User: The target is the DUF7344 domain-containing protein from Halobacteria.
Target sequence: MEPEPASSFISSDAYGLLANPYRRRLLLTLLDHNPEDEAAIPDDLTTDDEELEQMLITMTHTHLPKLESYDVIEWDRENNVVCRGPQFEELQPLLELIDNHRDELPDDWV
Starting antibody, heavy and light variable domains: VH: EVQLVESGGGLVQPGGSLRLSCAASGFTFRYGSTHWVRQSPGKGLEWVARIRLSNGDTRYADSVKGRFTISADTSKNTAYLQMNSLRAEDTAIYYCSRRYYELIPLVQYWGQGTLVTVSS VL: DIQMTQSPILLSASVGDRVTITCRASQDIGDWLAWYQQRTNGSPRLLIYSADILQSGVPSRFSGSRSGTDFTLTISSLQPEDIADYYCQQQYSAPGTFGAGTKVEIK

In silico complex, binder last:
């Protein structure tokens, strides 16, 4: 039972978390959300959009577990909702830097 | 179609109790936050309490703390407000409201309200 | 508790007028402010959340803005169906306090 304190989060972890576009987009979405509120990730939605379906599958199997392991999100797996985790604030300055310069970045960055 | 319907209001004497219900239909009632907001002619809209459905976390306004209890039964898609030790100033229309992000946009629903009258 | 000072209390305007309603928060609440419309005998209806994001289904004549702790709801061209009471609410922290309300009427 190792605690996951704020001091265990280092800069190379931040770049690794932000390297993937799905993780980056979710984290930027949570930056724009009220921390008091939860976000539903659709998991029972039947969709004709195969790209959206693939993103949701990868999100659930790979990206949400990774983000949760760094405590940057809290993820209720049963209901598939996410919100900011206790380590989100460690990423927040970098996310804000990206967010403040969206129109200067390529579309695939965000 | 998403709907929230309040029930359980009525006339009660001071010191009495009522239990309000907020029944949800048209969506899964397992996540997001459910809020009770009341409105009286002299005080306008007043936030009362909320419960976060995913983890059961609750918050209350100071004016009702210790007297009111918010709860939810997700198997019945219903939230409740147990109101004890009622006072005349608790007289109001009680609304339930629900909000959460549907991935990106905030979604919010309101019920039609139920009247609680506390008079001797 | 965070106080939300809303003004004016009563606003009379003509159809087509630009109308503004203001709320001031007693402390920094970030962007976490919502605007509601409530018609007579109706429930509150969310118009704007996060200070400036228009809710789906709300006419584009409604807009919100923030300058520090001052928040503004604007109706660019008042319509007869906009007769209602309007409230701001801070959603930064519990208790989610409301402003006292603004009654908007057509003169």
């Amino acid at each position: 039972m190792e605690p996951e304190p704020a001091s265990s989060f280092i800069s190379s972890d931040a770049y690794g978390l932000l390297a993937n576009p799905y993780r980056r987009r979710l984290l930027l979405t949570l930056l724009d959300h009220n921390p008091e509120d939860e976000a539903a990730i659709p998991d029972d939605l039947t969709t004709d959009d195969e790209e959206l379906e693939q993103m949701l599958i990868t999100m659930t199997h790979t990206h949400l577990p990774k983000l949760e392991s760094y405590d940057v999100i809290e993820w209720d797996r049963e209901n598939n909702v996410v919100c900011r985790g206790p380590q989100f604030e460690e990423l927040q300055p970098l996310l804000e830097l990206i967010d403040n310069h969206r129109d200067e970045l390529p579309d695939d960055w965000v | 179609e998403v709907q929230l319907v309040e029930s359980g209001g009525g006339l009660v004497q001071p010191g009495g109790s009522l239990r309000l219900s907020c029944a949800a239909s048209g969506f899964t009632f397992r996540y997001g936050s459910t809020h009770w907001v009341r409105q009286s002619p002299g005080k306008g809209l007043e936030w009362v309490a909320r419960i976060r459905l995913s983890n059961g976390d609750t918050r209350y306004a100071d004016s009702v703390k210790g007297r009111f209890t918010i709860s939810a039964d997700t198997s019945k898609n219903t939230a409740y407000l147990q109101m004890n030790s009622l006072r005349a100033e608790d007289t109001a229309i009680y609304y339930c409201s629900r909000r959460y992000y549907e991935l990106i946009p905030l979604v919010q629903y309101w019920g039609q309200g139920t009247l609680v009258t506390v008079s001797s | 508790d965070i106080q939300m000072t809303q003004s004016p209390i009563l606003l009379s305007a003509s159809v087509g007028d630009r109308v503004t309603i203001t709320c001031r928060a007693s402390q920094d609440i970030g962007d976490w402010l919502a605007w509601y419309q409530q018609r007579t005998n109706g429930s509150p209806r969310l118009l704007i959340y996060s200070a400036d994001i228009l809710q789906s289904g709300v006419p584009s004549r409604f807009s919100g803005s923030r300058s520090g702790t001052d928040f503004t709801l604007t109706i660019s061209s008042l319509q007869p169906e906009d007769i209602a009471d309007y409230y701001c609410q801070q959603q930064y922290s519990a208790p989610g306090t409301f402003g006292a309300g603004t009654k908007v009427e057509i003169k």
All structures and binding effects discussed here are computed, not measured, and they could be wrong. In the first trial, with residues numbered sequentially along each chain, is predicted binding to the target better or worse with H:tyrosine 101 to threonine?

Model: Worse, by a large margin in the prediction, so the starting design remains the running best. H:Tyr101 sits in CDR-H3 and lies against target His33, Asn34, Asp37, Glu38 and Ala39. Its side chain also hydrogen-bonds to the backbone of Asn34, while its own backbone pairs with Glu38 and Ala40. With threonine, the model finds no placement it trusts. A likely reason is that threonine is much smaller and has no aromatic ring to cover this surface.

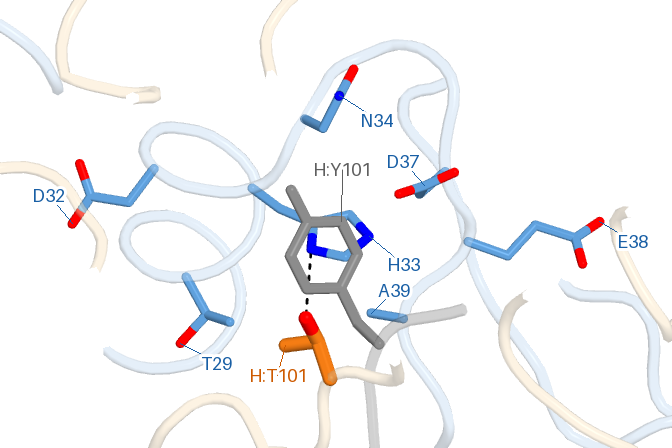
Close-up of H:tyrosine 101 to threonine, with the old side chain in gray, the new one in orange and target residues including His33, Asn34, Asp37 and Glu38 in blue. Here and below, any dashes link polar atoms that lie close in one sampled model; only those that persist from model to model count as bonds in the text.

User: The next trial pairs two mutations, H:glutamine 108 to glutamate and L:tryptophan 32 to phenylalanine. Should I expect them to leave binding intact, or change it?

Model: Change it, for the better: predicted binding improves, and the pair becomes the running best. H:108, in CDR-H3, has no steady target contact before or after. L:Phe32, in CDR-L1, packs against target His33, Asn34 and Pro35 just as the tryptophan did, so a smaller aromatic ring still seems to fit. Elsewhere, H:Ser33 gains a hydrogen bond to target Asp37, and H:Tyr101 gains one to the side chain of Asn34. H:Arg30 loses its packing on Asn79. The two mutations came together, so neither can claim the gain.

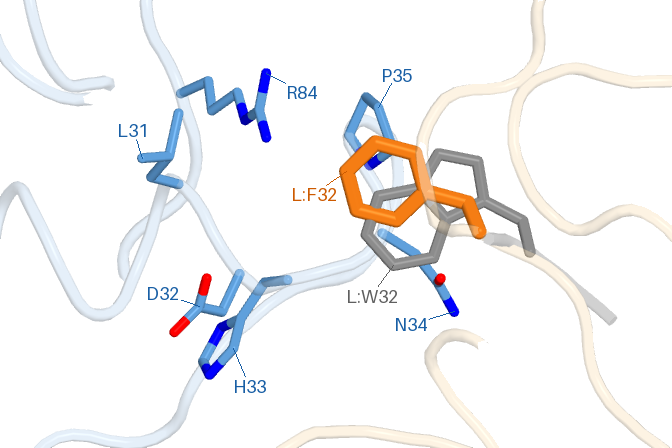
Close-up of L:tryptophan 32 to phenylalanine beside target His33, Asn34 and Pro35.

User: Does H:arginine 52 to glycine make the modelled association less stable?

Model: Yes, association is predicted to become far less stable, and the running best stays as it was. In CDR-H2, H:Arg52 hydrogen-bonds to the backbone of target Glu36 and packs against Glu38. Glycine has no side chain and keeps no steady contact. Losing a positive charge beside acidic residues probably hurts.

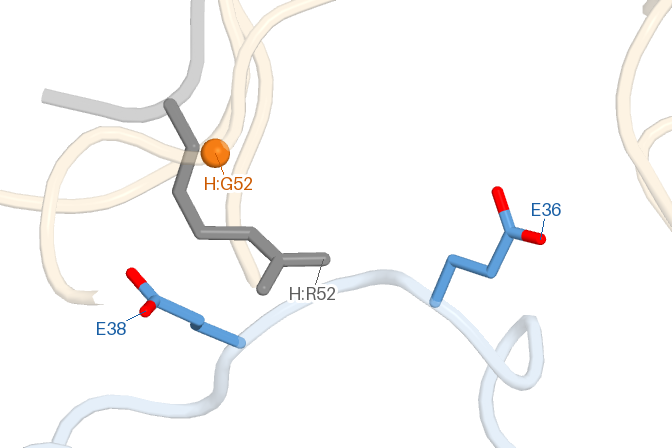
Close-up of H:arginine 52 to glycine, with target Glu36 and Glu38.

User: Now two CDR-H3 mutations together, H:tyrosine 101 to phenylalanine and H:leucine 103 to glycine. Harmful or helpful to the complex?

Model: Harmful, and strongly so in the prediction; the running best is kept. Phenylalanine retains the ring of H:Tyr101 but drops the hydroxyl, and with it the side chain's hydrogen bonds to target Asn34. Glycine removes the H:Leu103 side chain, which packs on target Pro42, though the leucine's hydrogen bonds to His33 and Ala40 come from its backbone. No trustworthy pose emerges, and the trial can't say which change matters more.

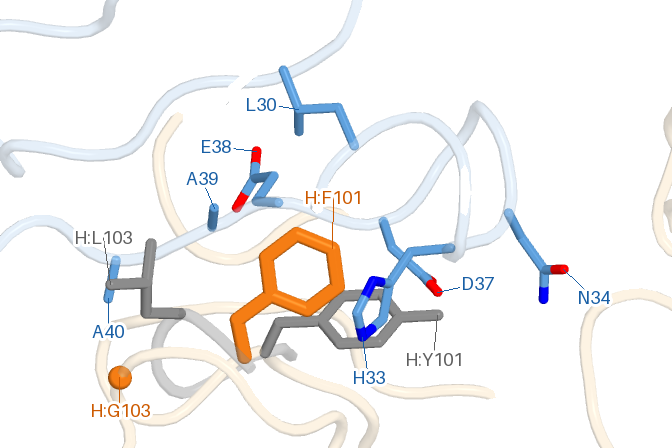
Close-up of H:tyrosine 101 to phenylalanine and H:leucine 103 to glycine, near target His33, Asn34, Glu38 and Ala40.

User: Take H:tyrosine 101 to phenylalanine again, this time with H:arginine 30 to leucine. Is predicted binding better or worse?

Model: Worse, again by a wide margin, and the running best doesn't move. H:Arg30, in CDR-H1, hydrogen-bonds to target Asn79, which leucine's greasy side chain cannot do. Phenylalanine once more gives up the tyrosine's hydroxyl. The model settles on no clear pose. Phenylalanine at 101 has now failed in two different pairings, which casts suspicion on it without isolating it.

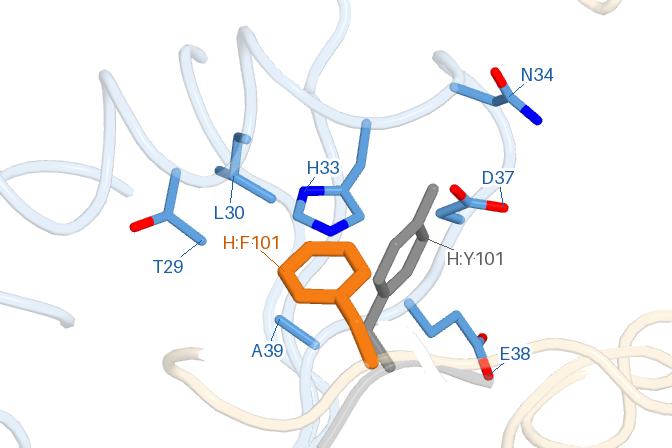
Close-up of H:tyrosine 101 to phenylalanine, with target His33, Asn34, Asp37 and Glu38.

User: What about H:arginine 30 to serine alone? Does it leave binding intact, or change it?

Model: It changes it, for the better, in the prediction, and serine joins the running best. H:Ser30 still hydrogen-bonds to target Asn79, as the arginine did. It seems that a short, uncharged polar side chain is enough at this spot, and that arginine's length and charge aren't needed.

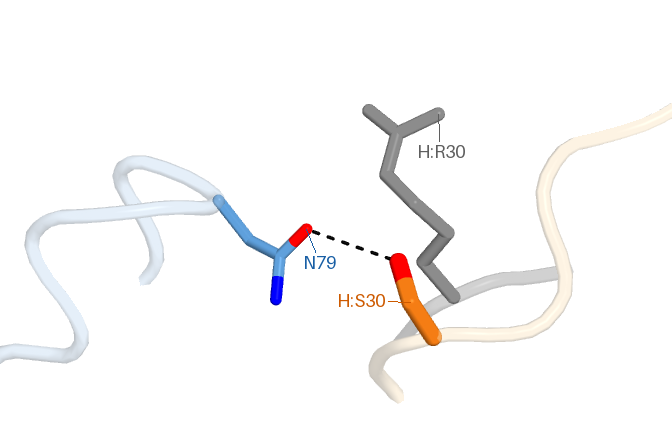
Close-up of H:arginine 30 to serine, with target Asn79.

User: Does L:phenylalanine 32 to isoleucine make the association less stable?

Model: Yes, much less stable by prediction, so phenylalanine stays in the running best. L:Phe32 packs on target Asp32, His33, Asn34 and Pro35; isoleucine keeps only Asn34 and Pro35. L:Ser50 picks up a hydrogen bond to the backbone of Asp32, but that evidently doesn't compensate. Tryptophan and phenylalanine both fill this position in workable designs, so an aromatic ring is probably what it favors.

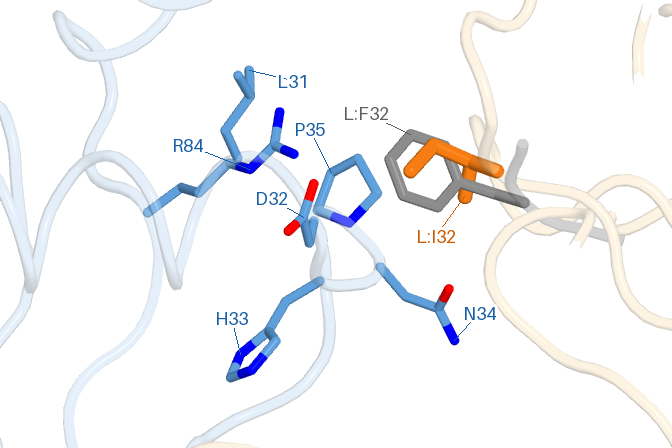
Close-up of L:phenylalanine 32 to isoleucine, with target Asp32, His33, Asn34 and Pro35.

User: Back to CDR-H3: is H:tyrosine 101 to asparagine harmful or helpful?

Model: Harmful, with a large predicted loss, and the running best is unchanged. Asparagine is polar and can form hydrogen bonds, yet no convincing pose survives. The tyrosine's packing on target His33, Asn34, Asp37 and Ala39 goes with it. Polarity without an aromatic ring appears not to be enough here.

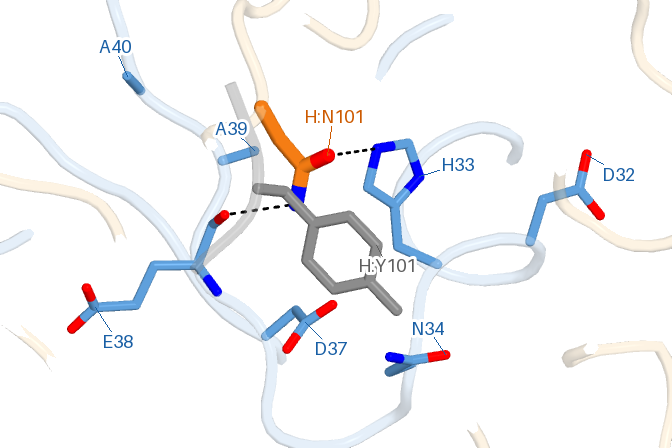
Close-up of H:tyrosine 101 to asparagine, with target His33, Asn34, Asp37 and Ala39.

User: Next, H:arginine 52 to lysine together with L:phenylalanine 32 to valine. Better or worse binding?

Model: Far worse, according to the prediction, and neither mutation is kept. In the running best, H:Arg52 also forms a salt bridge with target Glu74, besides its contacts with Glu36 and Glu38. Lysine keeps the positive charge, while valine replaces an aromatic ring with a small aliphatic side chain. The model loses its confident pose, and the pairing hides how much each contributes. Valine's failure does at least fit the result with isoleucine.

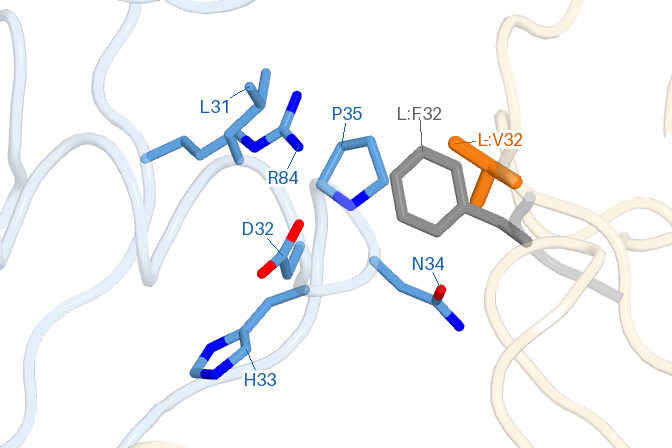
Close-up of L:phenylalanine 32 to valine, with target Asp32, His33, Asn34 and Pro35.

User: Should I expect H:isoleucine 104 to proline to leave binding intact, or change it?

Model: Leave it about intact, the prediction says; with no gain, isoleucine stays in the running best. This CDR-H3 residue has only slight contact with target Thr29 and His33, and proline slight contact with His33. Next door, H:Leu103 loses its backbone hydrogen bonds to His33 and Ala40 but newly packs on Ala39 and Ile41. Those shifts may roughly cancel.

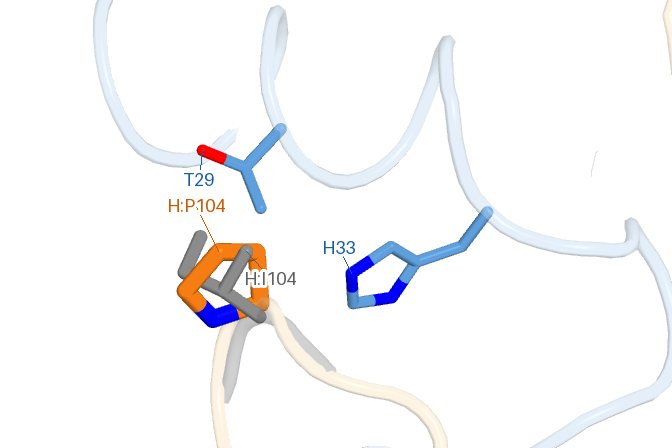
Close-up of H:isoleucine 104 to proline, with target Thr29 and His33.

User: Do H:tyrosine 101 to leucine and L:tyrosine 92 to methionine, made together, leave the association less stable?

Model: Yes, far less stable in the model, and the running best stands. Leucine is hydrophobic but has neither the ring nor the hydroxyl that H:Tyr101 uses against target Asn34 and its neighbors. L:Tyr92, in CDR-L3, packs on target Pro35. No reliable pose remains, and the blame can't be divided between the two.

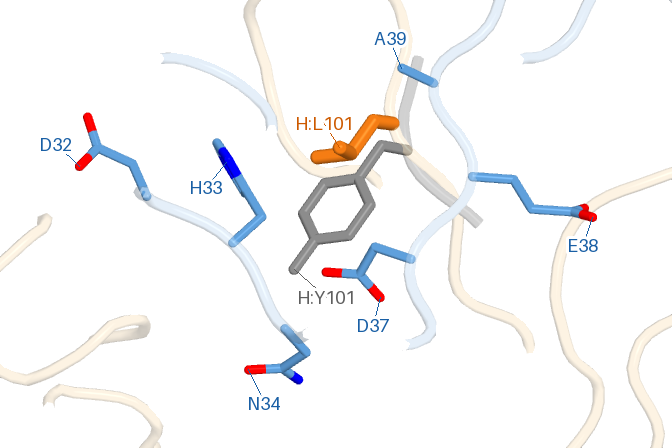
Close-up of H:tyrosine 101 to leucine, with target His33, Asn34, Asp37 and Ala39.

User: Is H:tyrosine 31 to glutamate harmful or helpful to the complex?

Model: Harmful, and by a lot in the prediction; tyrosine stays. In CDR-H1, H:Tyr31 packs on target Ala40, Asn79 and Val81. With glutamate, no pose is held with confidence. A negative charge is probably a poor substitute for an aromatic ring against the nonpolar Ala40 and Val81.

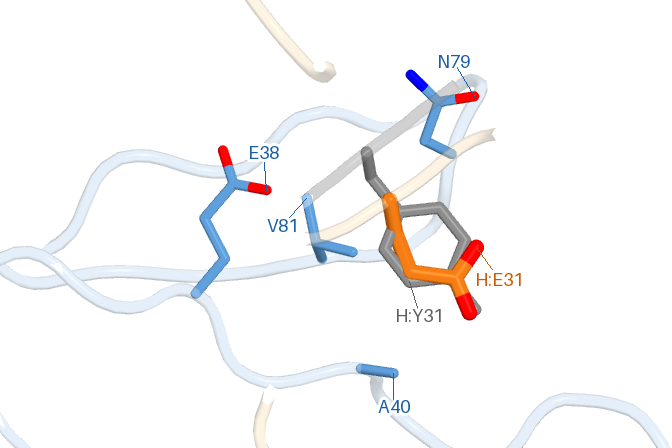
Close-up of H:tyrosine 31 to glutamate, with target Ala40, Asn79 and Val81.

User: And H:phenylalanine 29 to asparagine: better or worse?

Model: Better, by prediction, and asparagine enters the running best. The contacts don't explain why. Position 29, in CDR-H1, has no steady target contact with either residue, and the neighboring H:Ser30 even loses its hydrogen bond to target Asn79. That bond is evidently not essential to a good prediction.

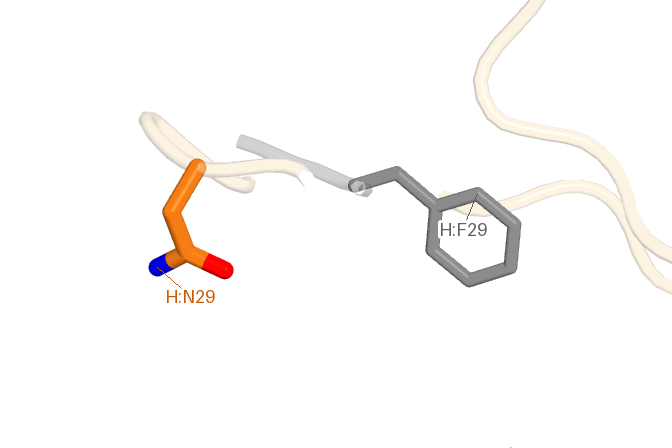
Close-up of H:phenylalanine 29 to asparagine, the old binder laid onto the new pose, with no target residue close enough to be drawn.

User: Does H:tyrosine 100 to leucine leave binding intact, or change it?

Model: It changes it, for the worse, with a large predicted drop, so the running best keeps its tyrosine. H:Tyr100, in CDR-H3, has only a marginal contact with target Glu38, too little to account for a loss this big. With leucine, the model no longer commits to a pose, and the reason stays open.

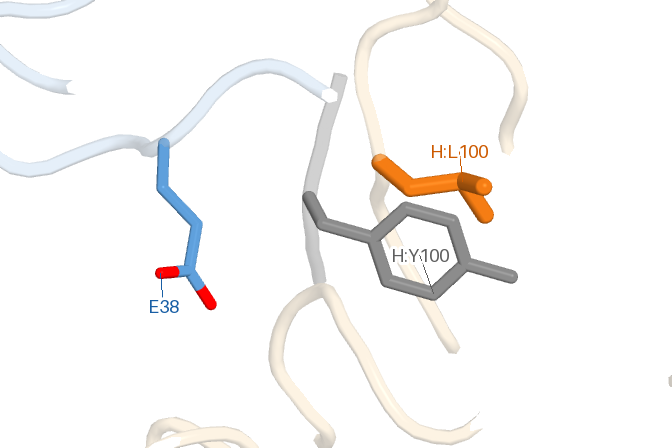
Close-up of H:tyrosine 100 to leucine, with target Glu38.

User: Two CDR-H1 mutations now, H:tyrosine 31 to leucine and H:serine 33 to isoleucine. Is the association less stable?

Model: Yes, far less stable as predicted, and the running best is untouched. Leucine still packs on target Asn79 and Val81 but loses Ala40. H:Ser33 only grazes target Asp37, whereas isoleucine packs on Glu36, where a hydrophobic side chain is probably a poor match for an acidic one. The trial doesn't separate the two effects.

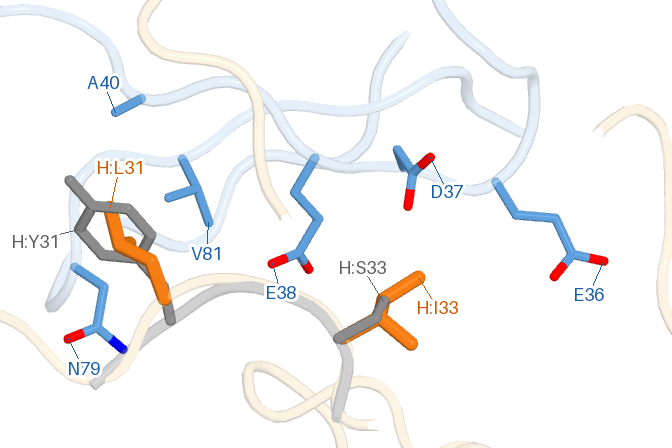
Close-up of H:tyrosine 31 to leucine and H:serine 33 to isoleucine, with target Glu36, Asp37, Ala40, Asn79 and Val81.

User: Is H:glutamate 102 to aspartate harmful or helpful?

Model: Neither; it's predicted to be roughly neutral, and the running best keeps glutamate. Both residues make only slight contact with target Ala40 from CDR-H3. They carry the same charge and differ little in size, which fits the small effect.

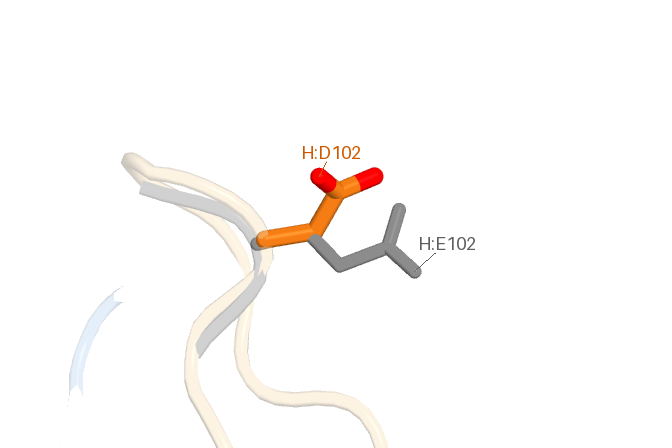
Close-up of H:glutamate 102 to aspartate, with no target residue close enough to be drawn.

User: Which design is the overall best, then?

Model: It's the starting antibody with H:phenylalanine 29 to asparagine, H:arginine 30 to serine, H:glutamine 108 to glutamate and L:tryptophan 32 to phenylalanine. Its predicted binding is far better than the start's.
Final design: VH: EVQLVESGGGLVQPGGSLRLSCAASGFTNSYGSTHWVRQSPGKGLEWVARIRLSNGDTRYADSVKGRFTISADTSKNTAYLQMNSLRAEDTAIYYCSRRYYELIPLVEYWGQGTLVTVSS VL: DIQMTQSPILLSASVGDRVTITCRASQDIGDFLAWYQQRTNGSPRLLIYSADILQSGVPSRFSGSRSGTDFTLTISSLQPEDIADYYCQQQYSAPGTFGAGTKVEIK

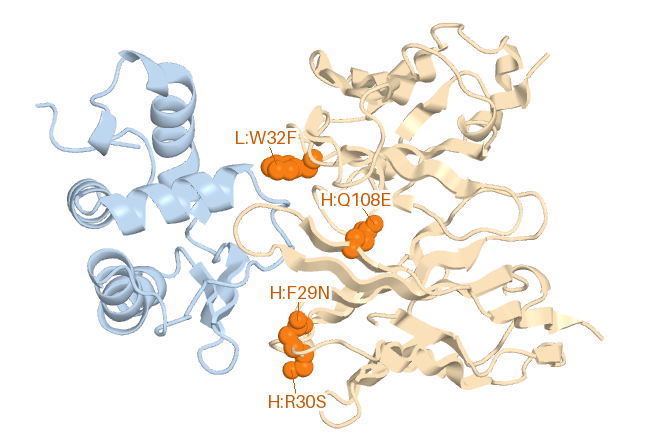
The whole final complex, target in pale blue and binder in pale orange, with the side chains that differ from the start shown as orange spheres.

User: So what does this target want from a binder?

Model: The predictions favor a tyrosine at H:101, against target His33 through Ala39. Threonine and asparagine each failed there alone; phenylalanine and leucine failed only in company, so the case against them is less certain.

They favor an aromatic side chain at L:32, over target His33, Asn34 and Pro35. Tryptophan and phenylalanine both serve, while isoleucine alone did badly. At H:31, tyrosine suits the patch around Ala40 and Val81. Glutamate is one to avoid, and leucine is doubtful, having been tried only alongside another change.

The target's acidic stretch, Glu36 to Glu38, with Glu74 nearby, calls for positive charge. H:Arg52 should not become glycine, and lysine remains unresolved. H:Arg50 and H:Arg99 form modelled salt bridges with Glu36 and Asp37, so keeping them is sensible, though neither was tested.

Direct contact isn't the whole story. H:Tyr100 seems worth keeping despite touching little, and H:29 improved with asparagine without touching the target. Serine is favored over arginine at H:30, while H:102 and H:104 tolerated the one substitution tried at each.